The binder, a nanobody, covered a largely helical face of a tetratricopeptide repeat protein from Enterobacteriaceae, where aromatic and aliphatic side chains lie among acidic ones. The structures and outcomes here are predictions from a structural model and have not been measured.

Target: YGQGVTQSYRQAKDWFEKAAEKGHVDAQYNLGVIYEHGEGVSQNYQQAKAWYEKAASQNDAQAQFELGVMNELGQGESIDLKQ

Starting nanobody: EVQLQASGGGLVQAGGSLRLSCAASGRTSRKGTSAWFRQAPGKEREFVTAIQLYTGETSYTDSVKGRFTISRDNAKNTVYLEMNSLKPEDTAVYYCATYLLVALGGVEGEFPFSYWGQGTQVTVSS

Numbering runs sequentially along each chain, with no antibody scheme. Every mutation was in the binder and was judged against the baseline, the best design so far.

## Round 1

L100N, L104I and F113L altered CDR3. Leu100 had rested on target Val33 and His37, and Leu104 on target Trp15 and Phe16; Phe113 had no steady partner. Honestly, the mutant looked like a step backward in predicted binding. The model could not place it reliably. Putting a polar amide on a hydrophobic patch may have hurt, though no mutation was isolated.

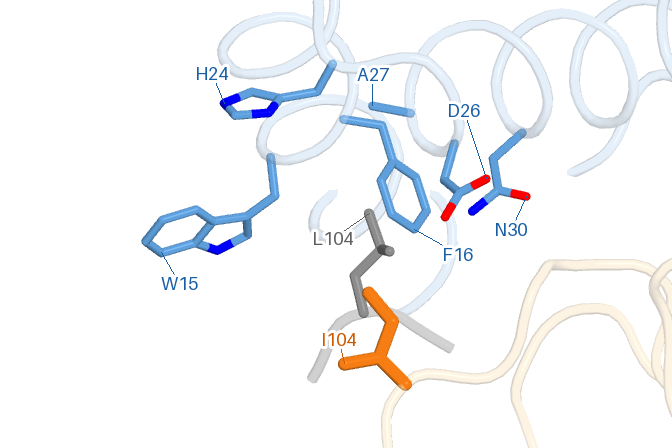
L104I near target Trp15 and Phe16, with the old side chain gray, the new one orange and target residues blue. Here and below, any dashes link polar atoms that lie close in one sampled model; the text counts only contacts that most of the models share.

## Round 2

Next came R27Y, L100I, F111M and P112S. In CDR1, Arg27 had formed salt bridges with target Glu36 and Glu66. Leu100 lay on target Val33 and His37, Pro112 on target Ser8, and Phe111 had no regular contact. Modelled against the target, the variant showed essentially no change in affinity and was not kept.

Tyr27 gave up the salt bridges to lean on target His37, Ile100 kept the leucine's partners, and Met111 and Ser112 only grazed the target. Those salt bridges were apparently replaceable in this combination.

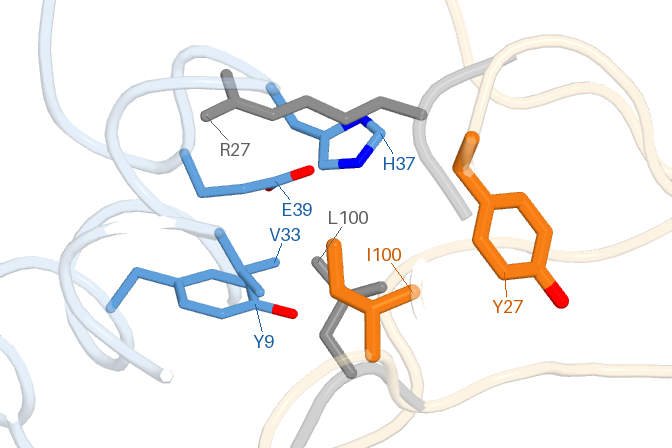
R27Y and L100I near target Val33 and His37, with the old binder laid onto the new pose.

## Round 3

Y99H, V102A and S114Y all fell in CDR3. Val102 had touched target Asp26, Tyr29 and Asn30, with a backbone hydrogen bond to the last; Tyr99 and Ser114 had no steady contacts. With these mutations, the target was predicted to be held far more tightly, and this became the baseline.

Tyr114 lay against target Val5, Tyr9 and Glu39 and hydrogen-bonded to the Gly40 backbone. Ala102 kept the backbone bond, His99 brushed target Tyr9, and binder Leu104 and Phe111 gained contacts. A ring reaching surface that serine had left unused is the likeliest explanation, though the mutations came together.

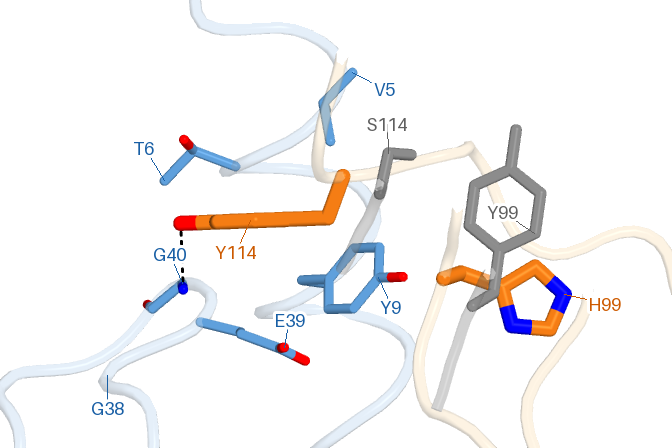
S114Y and Y99H near target Val5, Tyr9, Glu39 and Gly40.

## Round 4

This round combined S29Y, K31L, L101M and Y114T. Binder Ser29 had hydrogen-bonded to target Tyr29, and Lys31 paired with target Asp26 and Asp60. Leu101 sat among target Tyr9, Phe16, Asn30 and Val33, while Tyr114 covered target Val5, Tyr9 and Glu39. For the complex, the computed effect was a large reduction in affinity. No dependable pose emerged, plausibly because a charge, a hydroxyl and a ring were all removed from their partners.

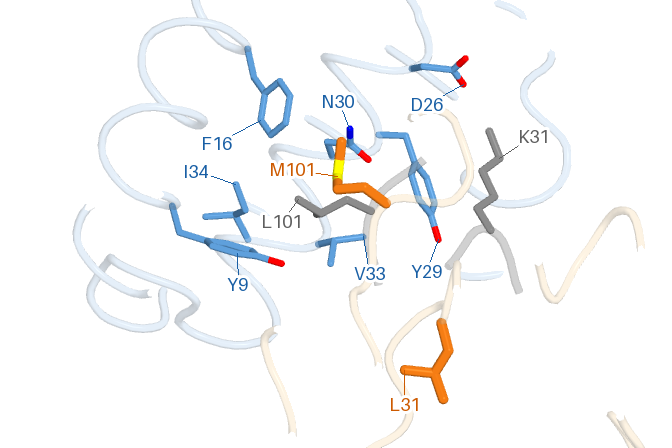
L101M and K31L near target Phe16, Asp26 and Val33, with the variant laid onto the earlier pose.

## Round 5

The mutations were R30N, L104I, F113M and Y114L. Arg30 had contacted target Gln62, and Leu104 target Phe16, Asp26 and Ala27. Phe113 skimmed target Val5, beside the patch under Tyr114. Honestly, the prediction looked like a setback.

Ile104 added target His24, but binder Asn30 hardly reached Gln62 and Met113 lost touch. Leu114 shifted to target His37, lacking a hydroxyl for the Gly40 bond, and binder Tyr115 lost its hydrogen bond to target Glu39. Loosening this end of CDR3 probably outweighed the gains elsewhere.

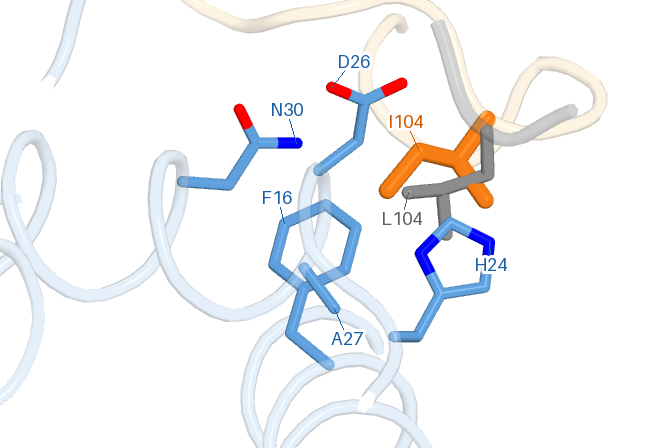
L104I near target Phe16, His24, Asp26 and Ala27.

## Round 6

L101Y, P112S and F113Y were tried together. Leu101 had nestled between target Tyr9, Phe16, Asn30 and Val33. Pro112 touched target Val5 and Tyr9, with a backbone bond to the latter, and Phe113 grazed Val5. The variant came out with a large loss in computed affinity. Its placement was uncertain; I suspect tyrosine was too bulky for the leucine's site.

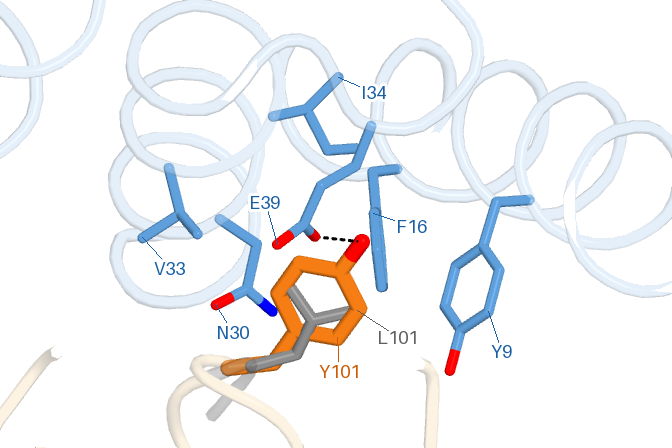
L101Y near target Tyr9, Phe16, Asn30 and Val33.

## Round 7

R27E, A102K and Y115S changed residues that had all engaged the target: Arg27 at its Glu36, Glu66 and Val69, Ala102 at its Asp26, Tyr29 and Asn30, and Tyr115 at its Glu39. Were these adopted, the target would be expected to be held far more weakly. The model found no convincing arrangement. Glu27 would face like charges, lysine might crowd position 102, and serine might fall short of Glu39.

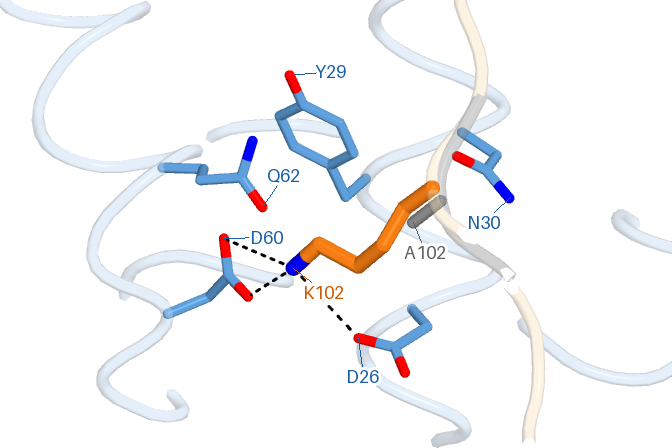
A102K near target Asp26, Tyr29 and Asn30.

## Round 8

L104F, F111A, P112A and F113Y reworked CDR3. Leu104 and Phe111 had shared target Phe16, Pro112 lay on target Val5 and Tyr9, and Phe113 just reached Val5. The change was predicted to enhance affinity and became the baseline.

Phe104 settled against target Tyr9, Ala12 and Phe16. The backbone of Ala111 bonded to target Ser8, Ala112 retained the backbone bond to Tyr9, and Tyr113 stayed peripheral. Trimming positions 111 and 112 may have made room for the ring at 104.

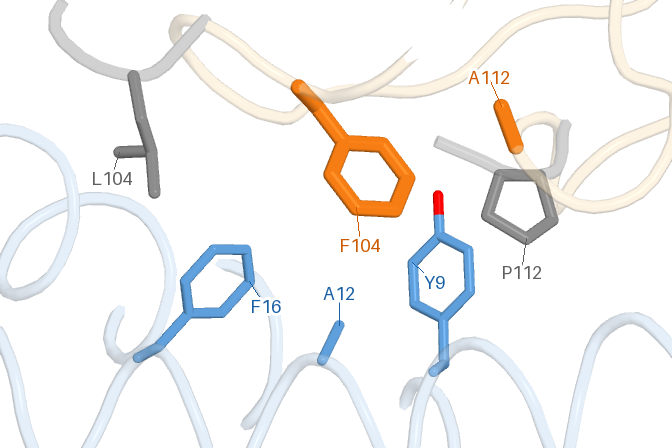
L104F and P112A near target Tyr9, Ala12 and Phe16, with the old binder laid onto the new pose.

## Round 9

H99F and A112W replaced a histidine that brushed target Tyr9 and an alanine whose backbone bonded to it. Honestly, this looked like a step down in modelled binding.

Phe99 remained marginal, while Trp112 spread over target Ser8, Tyr9 and Ala12. Binder Phe104 lost Tyr9 and Ala12, and Ala111 lost its bond to Ser8. The indole seems to have competed for surface already in use.

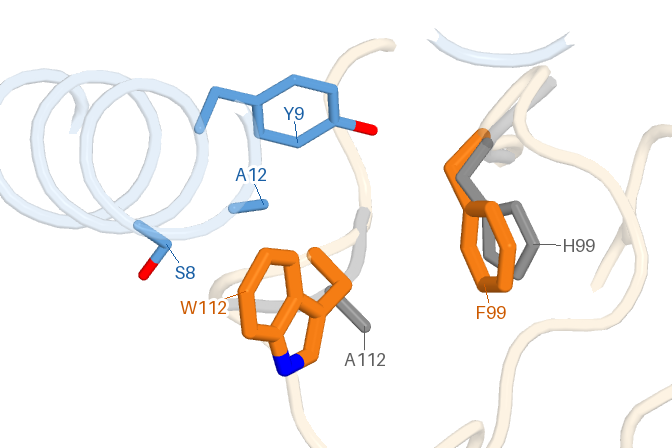
A112W and H99F near target Ser8, Tyr9 and Ala12.

## Round 10

Here the mutations were R27L, T28I, S29R and Y115R. Arg27 had paired with target Glu36 and Glu66, Thr28 skimmed Glu66, and Ser29 and Tyr115 hydrogen-bonded to target Tyr29 and Glu39, respectively. Against the target, the variant showed a steep drop in predicted affinity. It had no trustworthy pose, perhaps because so many polar pairings were disturbed at once.

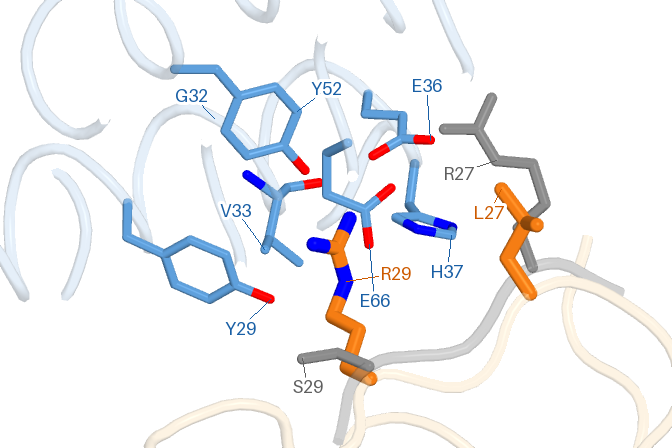
R27L and S29R near target Tyr29, Glu36 and Glu66, with the variant laid onto the earlier pose.

## Round 11

T28H, F104W, A112L and Y115T followed. Thr28 had lain at the edge of target Glu66, and Phe104 on target Tyr9, Ala12 and Phe16. Ala112 bonded through its backbone to target Tyr9, and Tyr115 through its side chain to target Glu39. With this set, the expected hold on the target was much weaker. The complex could not be modelled with confidence. Enlarging both 104 and 112 may have overfilled their shared surface, and Thr115 may have been too short.

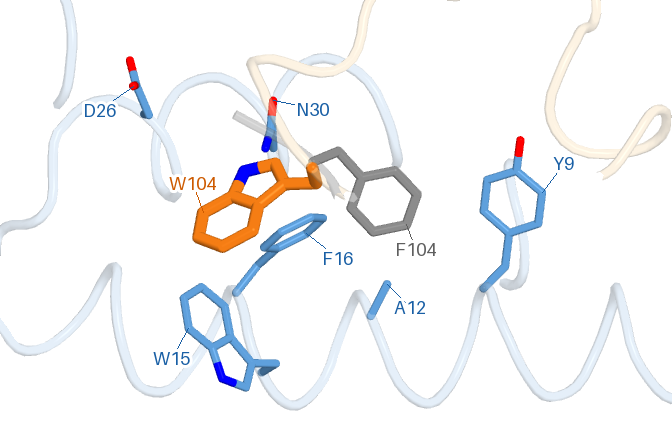
F104W near target Tyr9, Ala12 and Phe16.

## Round 12

T55D changed a CDR2 residue with no steady contact, and A103N an alanine that just reached target Asp26. For the complex, the pair was computed to raise affinity and was carried forward.

Asn103 hydrogen-bonded to Asp26, an amide being a natural donor to a carboxylate. Framework Arg45 also met target Tyr1, while Ala102 lost target Tyr29. Asp55 stayed unengaged, so I favor Asn103 as the cause, although it was not tested alone.

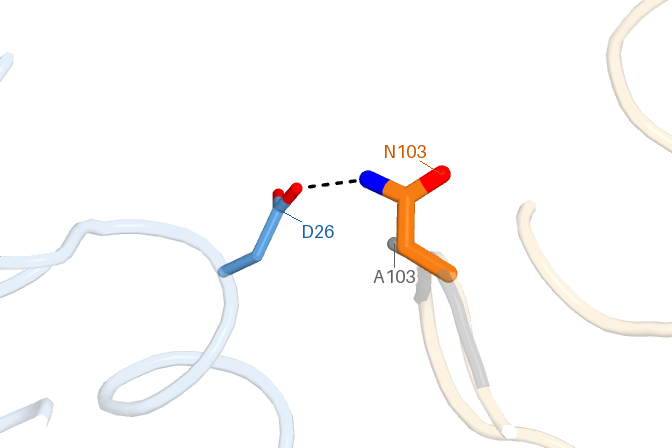
A103N beside target Asp26.

## Round 13

K31R and Y113F were both conservative. Lys31 had bridged target Asp26 and Asp60 while touching target Tyr29 and Gln62; Tyr113 grazed target Val5. Honestly, the mutant looked like a step backward in the model.

Arg31 kept the salt bridges but lost Gln62, and Phe113 still grazed Val5. Binder Arg45 left target Tyr1, while Ala102 regained target Tyr29. These small shifts do not clearly explain the result.

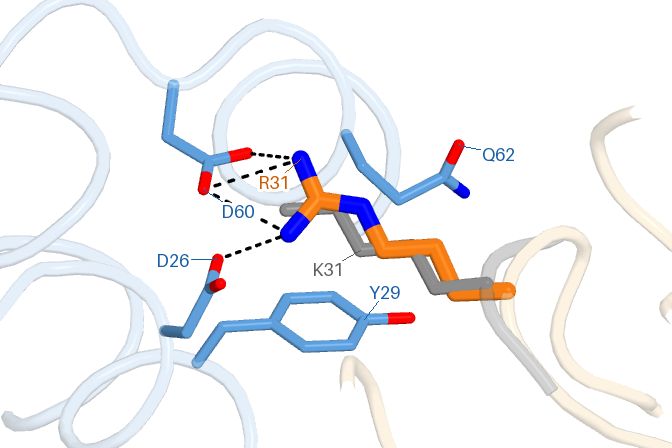
K31R near target Asp26, Tyr29, Asp60 and Gln62.

## Round 14

R30S replaced an arginine in faint contact with target Gln62, and Y114E the tyrosine spanning target Val5, Tyr9, Glu39 and Gly40. The variant gave a large loss in modelled affinity.

Ser30 gained hydrogen bonding to Gln62. Glu114 bonded to Tyr9 but sat close to the like charge of Glu39, with which binder Tyr115 lost contact. Repulsion and the missing ring probably outweighed the new bonds.

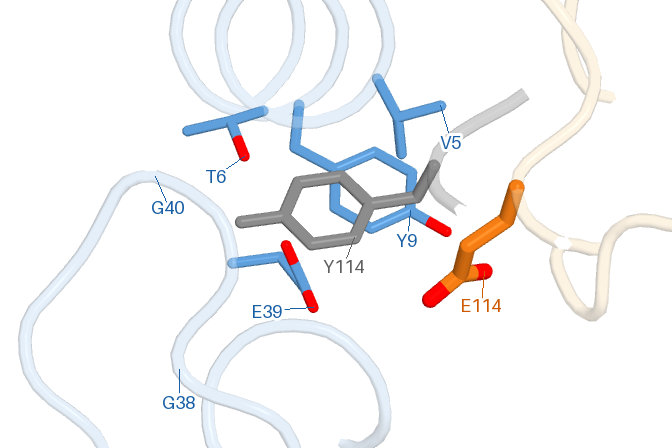
Y114E near target Val5, Tyr9, Glu39 and Gly40.

## Round 15

Q52R, Y54G and E57S altered CDR2 residues with no regular target contact. Were they adopted, the target would be held about equally tightly, by prediction, so the baseline stayed. The replacements made no steady contacts either, consistent with this loop lying outside the interface.

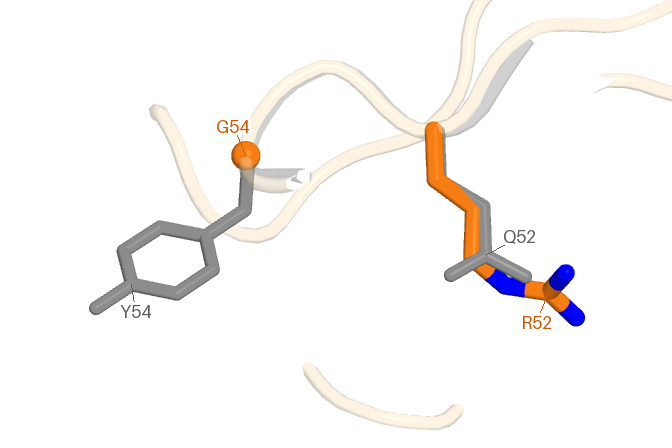
Q52R and Y54G, with no target residue close enough to be drawn.

## Round 16

R27K, S29V, R30I and L101S were combined. Binder Arg27 had paired with target Glu36 and Glu66, Ser29 bonded to target Tyr29, and Arg30 brushed target Gln62. Leu101 sat among target Tyr9, Phe16, Asn30 and Val33. For the complex, the predicted effect was a sharp fall in affinity. No reliable pose was found. Serine would leave the leucine's site underfilled, and valine could not keep the side-chain hydrogen bond.

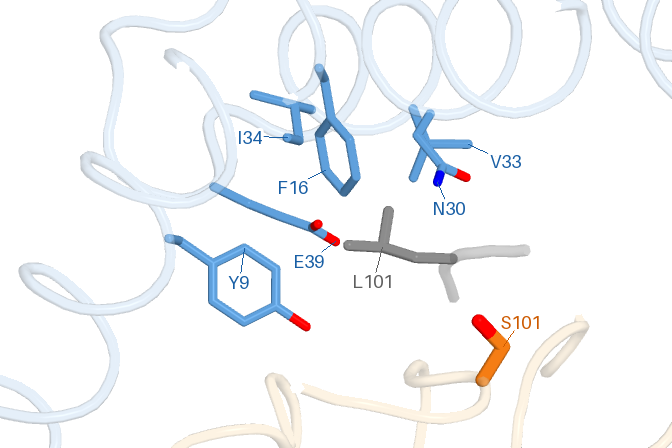
L101S near target Tyr9, Phe16, Asn30 and Val33, with the variant laid onto the earlier pose.

## What the target wants

The best design came from round 12 and retained the mutations of rounds 3 and 8. It was predicted to bind far better than the start, with moderate confidence in its interface.

Final nanobody: EVQLQASGGGLVQAGGSLRLSCAASGRTSRKGTSAWFRQAPGKEREFVTAIQLYDGETSYTDSVKGRFTISRDNAKNTVYLEMNSLKPEDTAVYYCATHLLANFGGVEGEAAYYYWGQGTQVTVSS

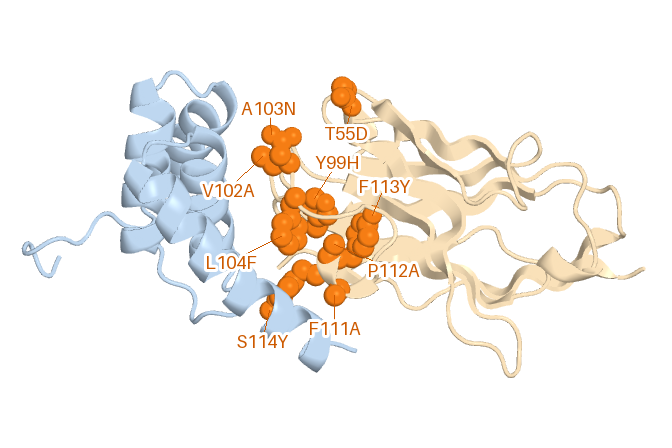
The final complex, with the target pale blue, the binder pale orange and side chains that differ from the start as orange spheres.

The predictions favor a CDR3 that covers the hydrophobic surface, with leucine at 101 and phenylalanine at 104 around target Tyr9 and Phe16, and an aliphatic residue at 100 against target Val33 and His37. Small residues suit binder positions 102, 111 and 112, whose backbones bond to target Asn30, Ser8 and Tyr9. Tyrosines at 114 and 115 suit the patch around target Glu39, and an amide at 103 suits target Asp26.

In CDR1, they favor Lys31 for target Asp26 and Asp60, Ser29 for target Tyr29, and Arg27 for target Glu36 and Glu66, though tyrosine at 27 was tolerated in one combination. CDR2 offered little. The things to avoid are acids at binder positions 27 or 114, bulk at 112, and replacing Leu101, Tyr114 or Tyr115. Since mutations always came in groups, each of these preferences remains an inference.